Client: The target is a bacterial glyoxylase-like metal-dependent hydrolase: MQYLDDDIVNLRRPDGSEAQYYWGDGCNVLSEPEGKKEVEIVGLRGVVDRGFIDGRARLRSDALLRLSMVDVQQGDGLIIETPSGKVIFIDGGDNQLFARHANARFPKTSDDDPLIVDLILITHGDADHFDGLTELRKSETDTRPQKRIFVARSGFFTMAS

The starting minibinder is: MRIVKVEIAGKTVLIAYDPDDLDSIKIKGDAEATIGIDSEGRLKVLIEADDSVYALRLNPETKEFEIKELR

Where do they meet?

Consultant: The binder's fourth strand pairs with the target strand carrying Leu65, Leu67 and Met69, while its later strands and tail cover target Asp7, Tyr22 and Trp23. All structures and effects here come from computation, not experiment.

Client: What do Leu22→Ile and Ile35→Val do to the binder?

Consultant: Computed binding holds about level, so the starting design stays. Loop position 22 has no lasting target contact either way. On the pairing strand, the shorter Val35 loses target Leu67 but keeps its backbone hydrogen bond and packing with Leu65, apparently enough here.

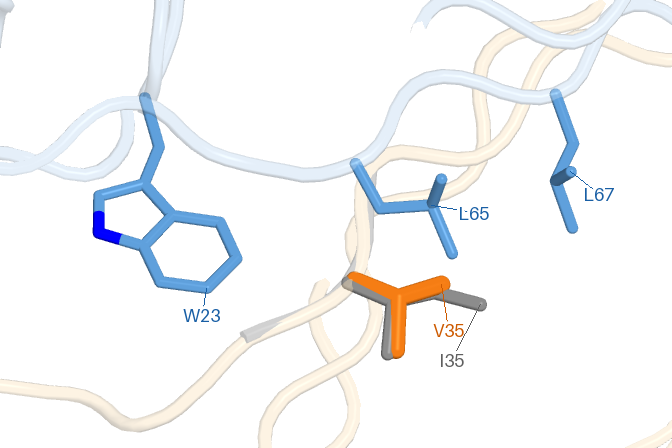
Ile35→Val near target Trp23, Leu65 and Leu67, with the old side chain gray, the new orange and the target blue. Only one of the repeated predictions is pictured each time, with dashes for its possible hydrogen bonds; the description keeps to bonds found in a majority of the models.

Client: What about Glu32→Phe, Glu48→Arg and Tyr54→Arg?

Consultant: This design is far more likely to bind, by the model, and becomes the best design so far. On the pairing strand, Glu32 lay against target Ser68 alone, whereas Phe32 also covers Arg66 and Leu67, plausibly because a broad ring rests well on arginine and nonpolar surfaces. On the fifth strand, Arg48 retains the contact with target Tyr22; Arg54, on the sixth, has no steady partner. All three carry forward and share the credit.

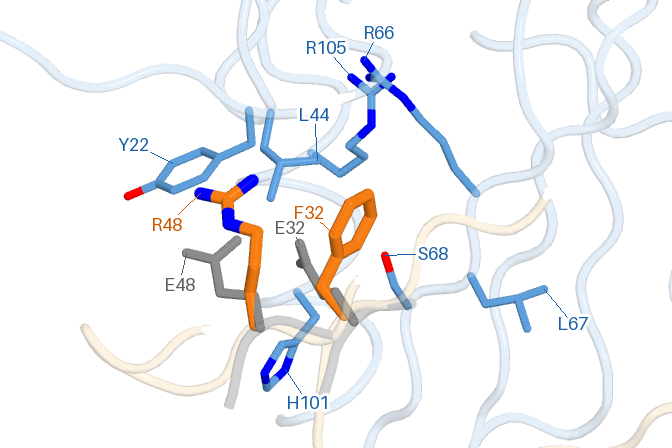
Glu32→Phe and Glu48→Arg with target Tyr22, Arg66, Leu67 and Ser68.

Client: And Lys28→Asp with Asp38→Phe?

Consultant: Computed binding is essentially unchanged, and neither is kept. Third-strand position 28 only grazes the target. Phe38, on the pairing strand, settles against target Trp23, Arg60 and Leu64, which aspartate scarcely reached, but binder Ile37 loses its backbone hydrogen bond to Arg60. Gain and loss may cancel.

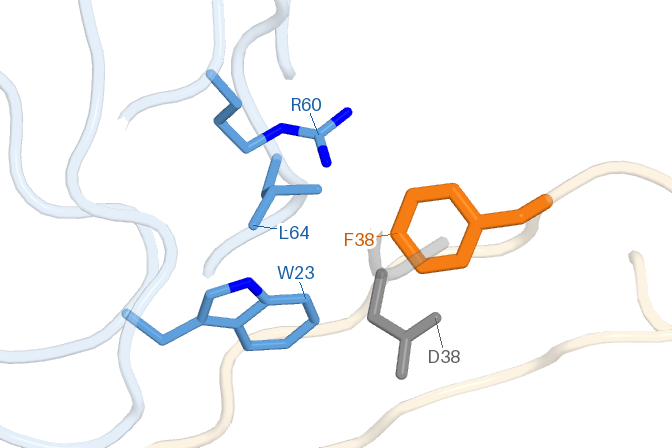
Asp38→Phe near target Trp23, Arg60 and Leu64, with the old binder overlaid on the new pose.

Client: How do Ile47→Leu and Leu70→Arg fare?

Consultant: Computed binding goes up, and both join the best design so far. In the tail, Arg70 lies against target Asp7 and Ile8 as leucine did, while its positive tip adds a salt bridge to Asp7. That is the likelier cause, since fifth-strand position 47 makes no steady contact.

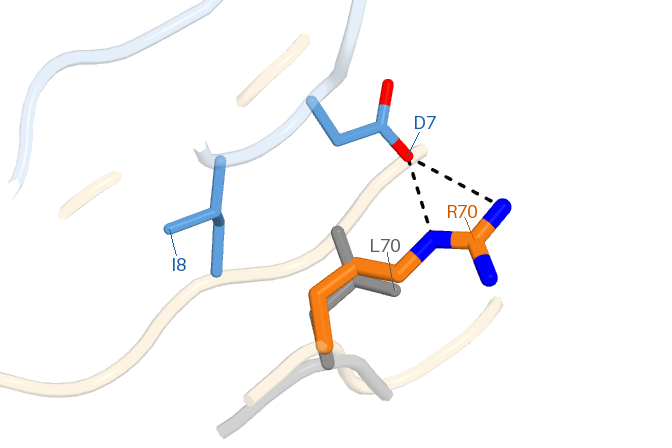
Leu70→Arg with target Asp7 and Ile8.

Client: Next, Ile27→Val, Gly29→Asp and Ala33→Phe?

Consultant: The design is much less likely to bind, by the model, and no reliable complex emerges. Binder Ile27 rested on target Met69, loop Gly29 skimmed that area, and Ala33 paired with Leu67. A ring at 33 may crowd the strand pairing, though any of the three could be responsible.

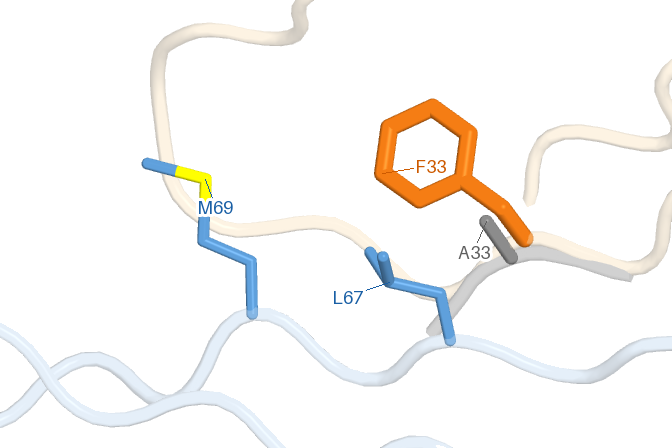
Ala33→Phe near target Leu67 and Met69.

Client: What happens with Phe32→Asp, Arg48→Glu and Arg70→Leu?

Consultant: Computed binding drops sharply. Asp32 hydrogen-bonds to target Ser68 but gives up the ring's contacts with Arg66, Leu67 and Arg105. Glu48 hardly reaches target Tyr22, and Leu70 cannot form the Asp7 salt bridge, so several supports go at once.

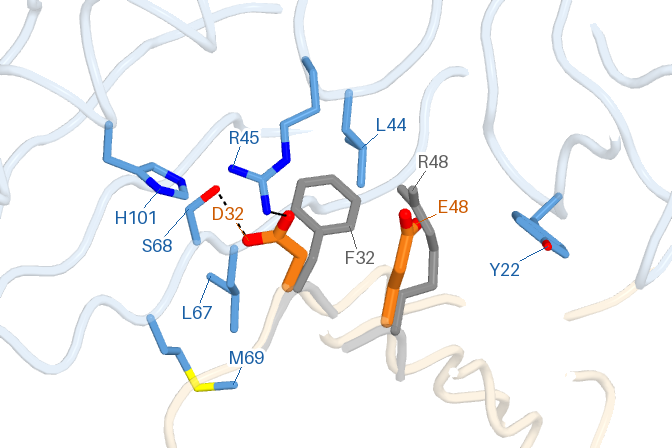
Phe32→Asp and Arg48→Glu with target Tyr22, Leu44, Leu67 and Ser68.

Client: And Phe32→Glu with Arg48→Glu and Arg70→Leu?

Consultant: Computed binding goes down steeply. Both restored glutamates form salt bridges with target Arg66, yet the ring's broad coverage and Arg70's bridge are gone. Pairing charges with Arg66 seems a poor substitute.

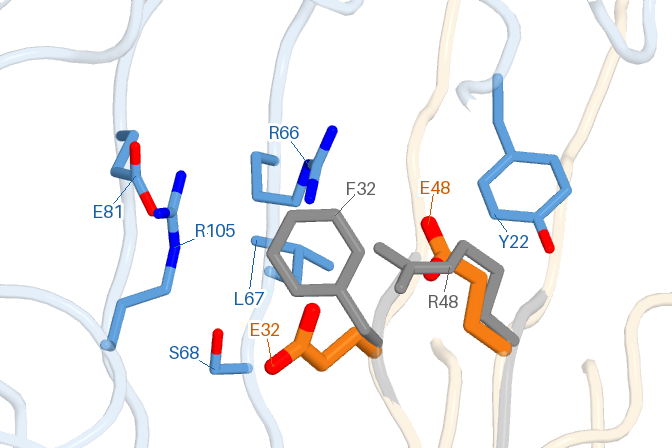
Phe32→Glu and Arg48→Glu with target Tyr22, Arg66 and Ser68.

Client: What of Lys28→Leu, Phe32→Trp and Ile37→Val?

Consultant: By the model, this one is far less likely to bind. Leu28 remains peripheral and Val37 keeps the backbone bond to target Arg60. Trp32 reaches target His101 but leaves Arg66, and binder Ile27 and Ala31 lose their hold on Met69. The larger ring may pry that end of the pairing apart.

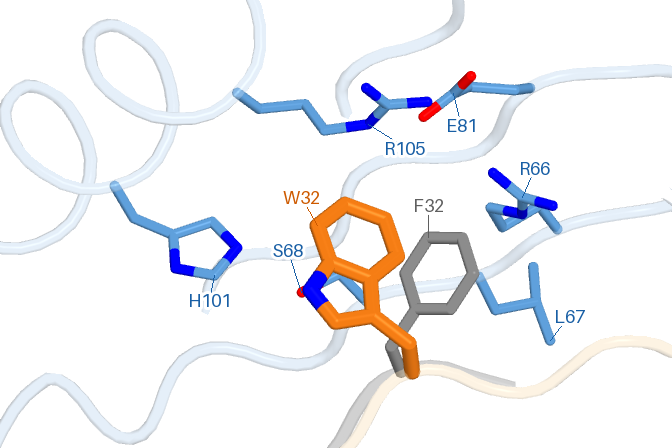
Phe32→Trp with target Arg66, Leu67, His101 and Arg105.

Client: How about Ala31→Met with Ile35→Val?

Consultant: There is a large fall in computed binding. Both pairing-strand positions keep their backbone bonds, and Val35 again loses target Leu67. That loss was tolerated in the earlier background, so suspicion falls on Met31, though its contacts show no reason.

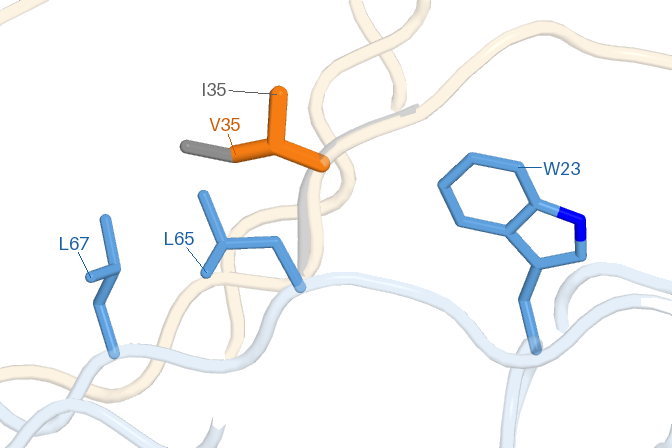
Ile35→Val with target Trp23, Leu65 and Leu67.

Client: Ala33→Leu, Leu46→Asn and Arg71→Gln?

Consultant: The design is much less likely to bind, by the model. Leu33 adds contact with target Met69, and terminal position 71 stays marginal. Fifth-strand Asn46 swaps nonpolar packing against target Asp7 for a hydrogen bond, while binder Arg70 loses its bridge there. That exchange, or bulk at 33, may be the cost.

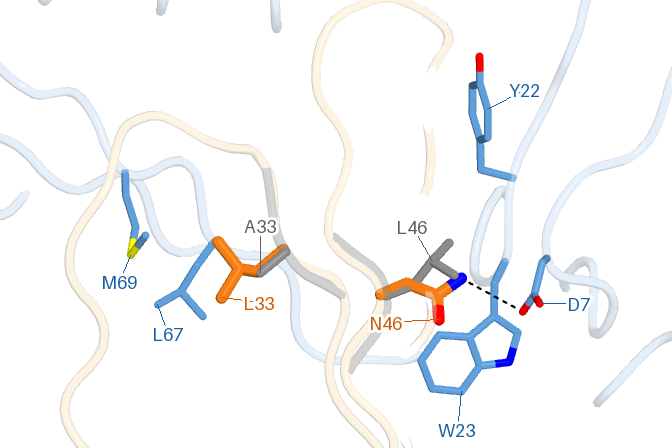
Ala33→Leu and Leu46→Asn with target Asp7, Trp23, Leu67 and Met69.

Client: What do Ile27→Lys, Ala31→Ile and Phe32→Asp give?

Consultant: Computed binding goes far down. Lys27 abandons target Met69, which Ile31 now touches, and Asp32 trades the ring's packing for polar bonds to Arg66 and Ser68. The binder shifts, losing side-chain contact with target Leu67 and some with Tyr22, which suggests a poorer overall fit.

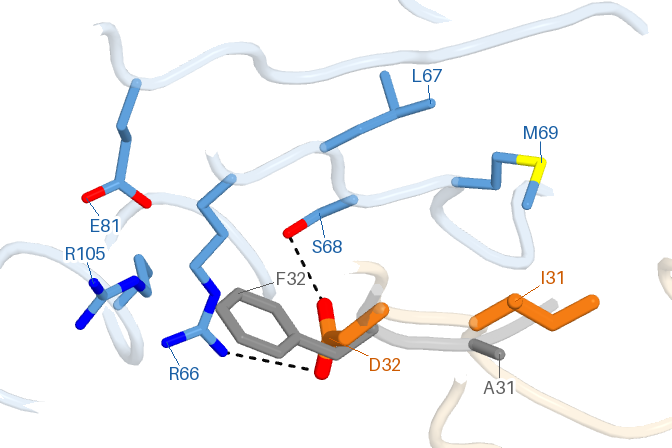
Phe32→Asp and Ala31→Ile with target Arg66, Ser68 and Met69.

Client: And Ala33→Tyr with Gly36→Phe?

Consultant: Computed binding falls heavily, with no dependable placement of the binder. Both substitutions put rings on the pairing strand, where Ala33 bonded to target Leu67 and Gly36 brushed Trp23 and Leu64. There is probably too little room for one or both.

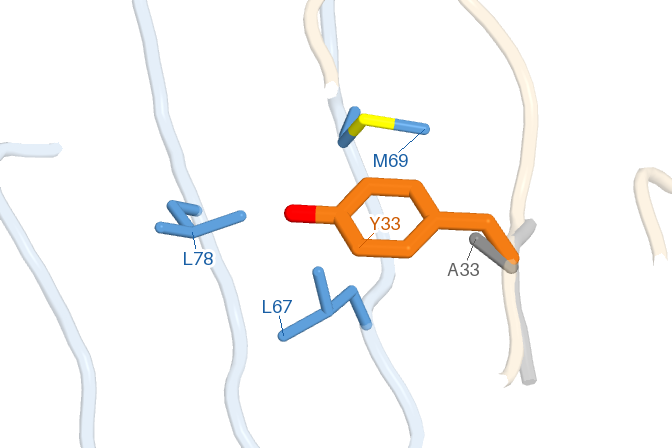
Ala33→Tyr overlaid on the earlier pose, near target Leu67, Met69 and Leu78.

Client: What about Asp21→Asn, Phe32→Asp and Arg70→Leu?

Consultant: This design is less likely to bind, by the model. Loop position 21 has no steady contact, Asp32 holds only target Ser68, and Leu70 forfeits the Asp7 bridge. The fall is milder than when Arg48→Glu accompanied those two substitutions, hinting that Arg48 helps, although Asn21 also differs.

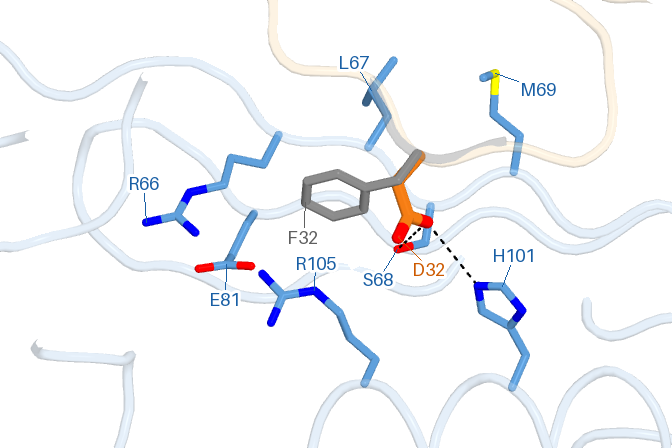
Phe32→Asp with target Arg66, Leu67, Ser68 and Arg105.

Client: Then Lys28→Glu, Gly36→Gln and Lys44→Arg?

Consultant: Computed binding goes down a long way. Glu28 stays marginal, and fifth-strand Arg44 preserves lysine's bridge to target Asp7. Gln36 hydrogen-bonds to target Trp23's backbone, but the strands slip out of register: binder Ala33 replaces Ala31 opposite Met69. Filling the space glycine left may force that slip.

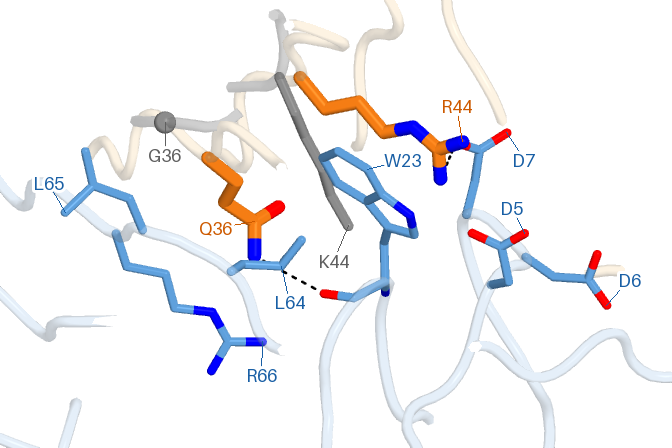
Lys44→Arg and Gly36→Gln near target Asp7, Trp23 and Leu64, with the old binder overlaid on the new pose.

Client: How do Ile27→Gly, Phe32→Tyr and Lys44→Arg compare?

Consultant: By the model, the design is far less likely to bind. Gly27 bonds to target Asp71 through its backbone but has no side chain for Met69. Tyr32 turns from target Arg66, Leu67 and Arg105 toward Leu44 and His101. Arg44 keeps its bridge, but the binder moves and Arg70's breaks. The lost isoleucine or added hydroxyl could be responsible.

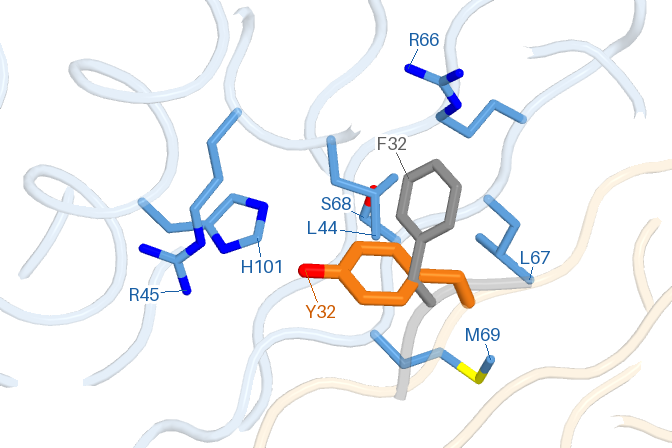
Phe32→Tyr with target Leu44, Arg66, Ser68 and His101.

Client: And Ala31→Val with Phe32→Arg?

Consultant: Computed binding declines steeply. Val31 keeps the backbone bond to target Met69, but Arg32 brings positive charge close to target Arg66 and Arg105, where the ring was neutral. Repulsion is a likely contributor.

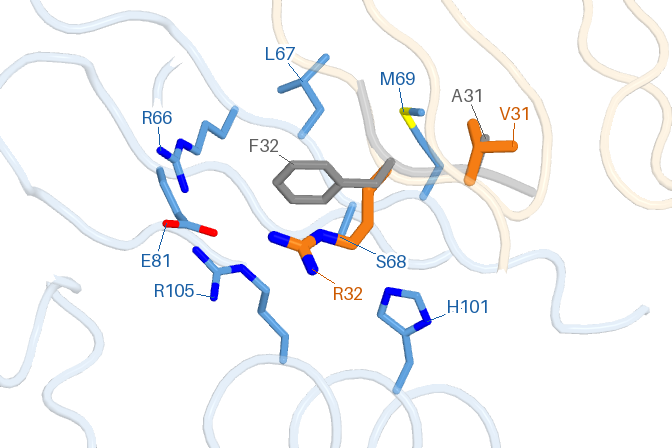
Phe32→Arg and Ala31→Val with target Arg66, Met69 and Arg105.

Client: What do Ala33→Val and Thr34→Met do?

Consultant: They leave the design much less likely to bind, by the model. On the pairing strand, Met34 touches target Trp23 and Leu64 as threonine did. Val33 presses against target Leu67 and Met69, while binder Ile35 loses Leu67, so the added bulk may displace a useful neighbor.

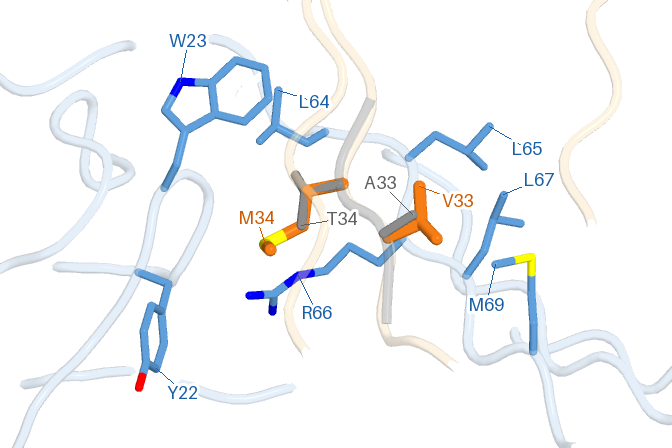
Thr34→Met and Ala33→Val with target Trp23, Leu64, Leu67 and Met69.

Client: And Ala33→Val with Val53→Phe and Arg57→Tyr?

Consultant: Computed binding is far lower. On the sixth strand, Phe53 keeps valine's contacts with target Ile8 and Tyr22, and Tyr57 gains a hydrogen bond to Asp7. With Val33 present, binder Ile35 again loses target Leu67, supporting the crowding idea, and Phe32 loses Arg105.

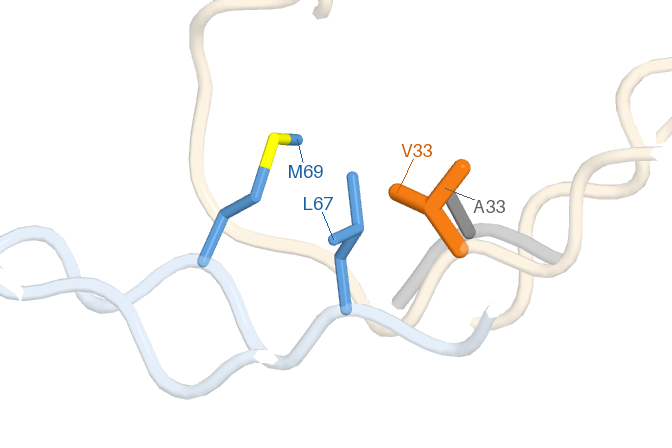
Ala33→Val with target Leu67 and Met69.

Client: Which design is best overall?

Consultant: The one carrying Glu32→Phe, Ile47→Leu, Glu48→Arg, Tyr54→Arg and Leu70→Arg. Its modelled interface is confident, and its computed binding is far above the starting design's.

Its sequence is: MRIVKVEIAGKTVLIAYDPDDLDSIKIKGDAFATIGIDSEGRLKVLLRADDSVRALRLNPETKEFEIKERR

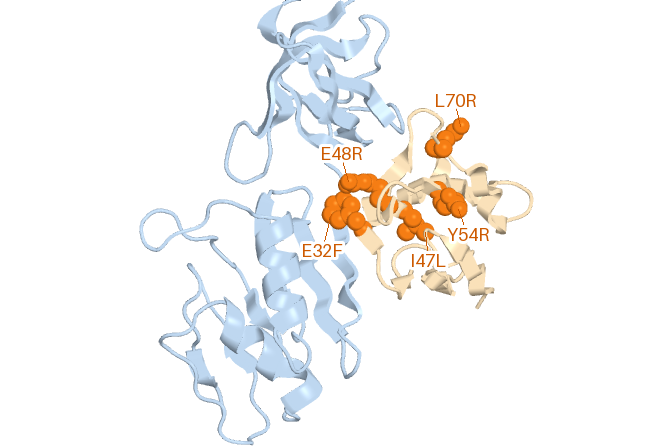
The final complex, with the target pale blue, the binder pale orange and the changed side chains as orange spheres.

Client: So what does this target want from a binder?

Consultant: The predictions favor a strand whose positions 31, 33 and 35 pair with target Met69, Leu67 and Leu65. They favor small residues at 31, 33 and 36, phenylalanine at 32 over target Arg66 and Arg105, and nonpolar side chains at 27, 35 and 46 against target Met69, Leu65 and Trp23 respectively. Binder Lys44 and Arg70 supply positive charge for target Asp7, while Arg48 and Val53 cover Tyr22.

They argue against charge or a larger ring at 32, bulk at 31, 33 or 36, and extra contacts gained by disturbing the strand pairing. Because the substitutions came in groups, each single-position preference remains an inference.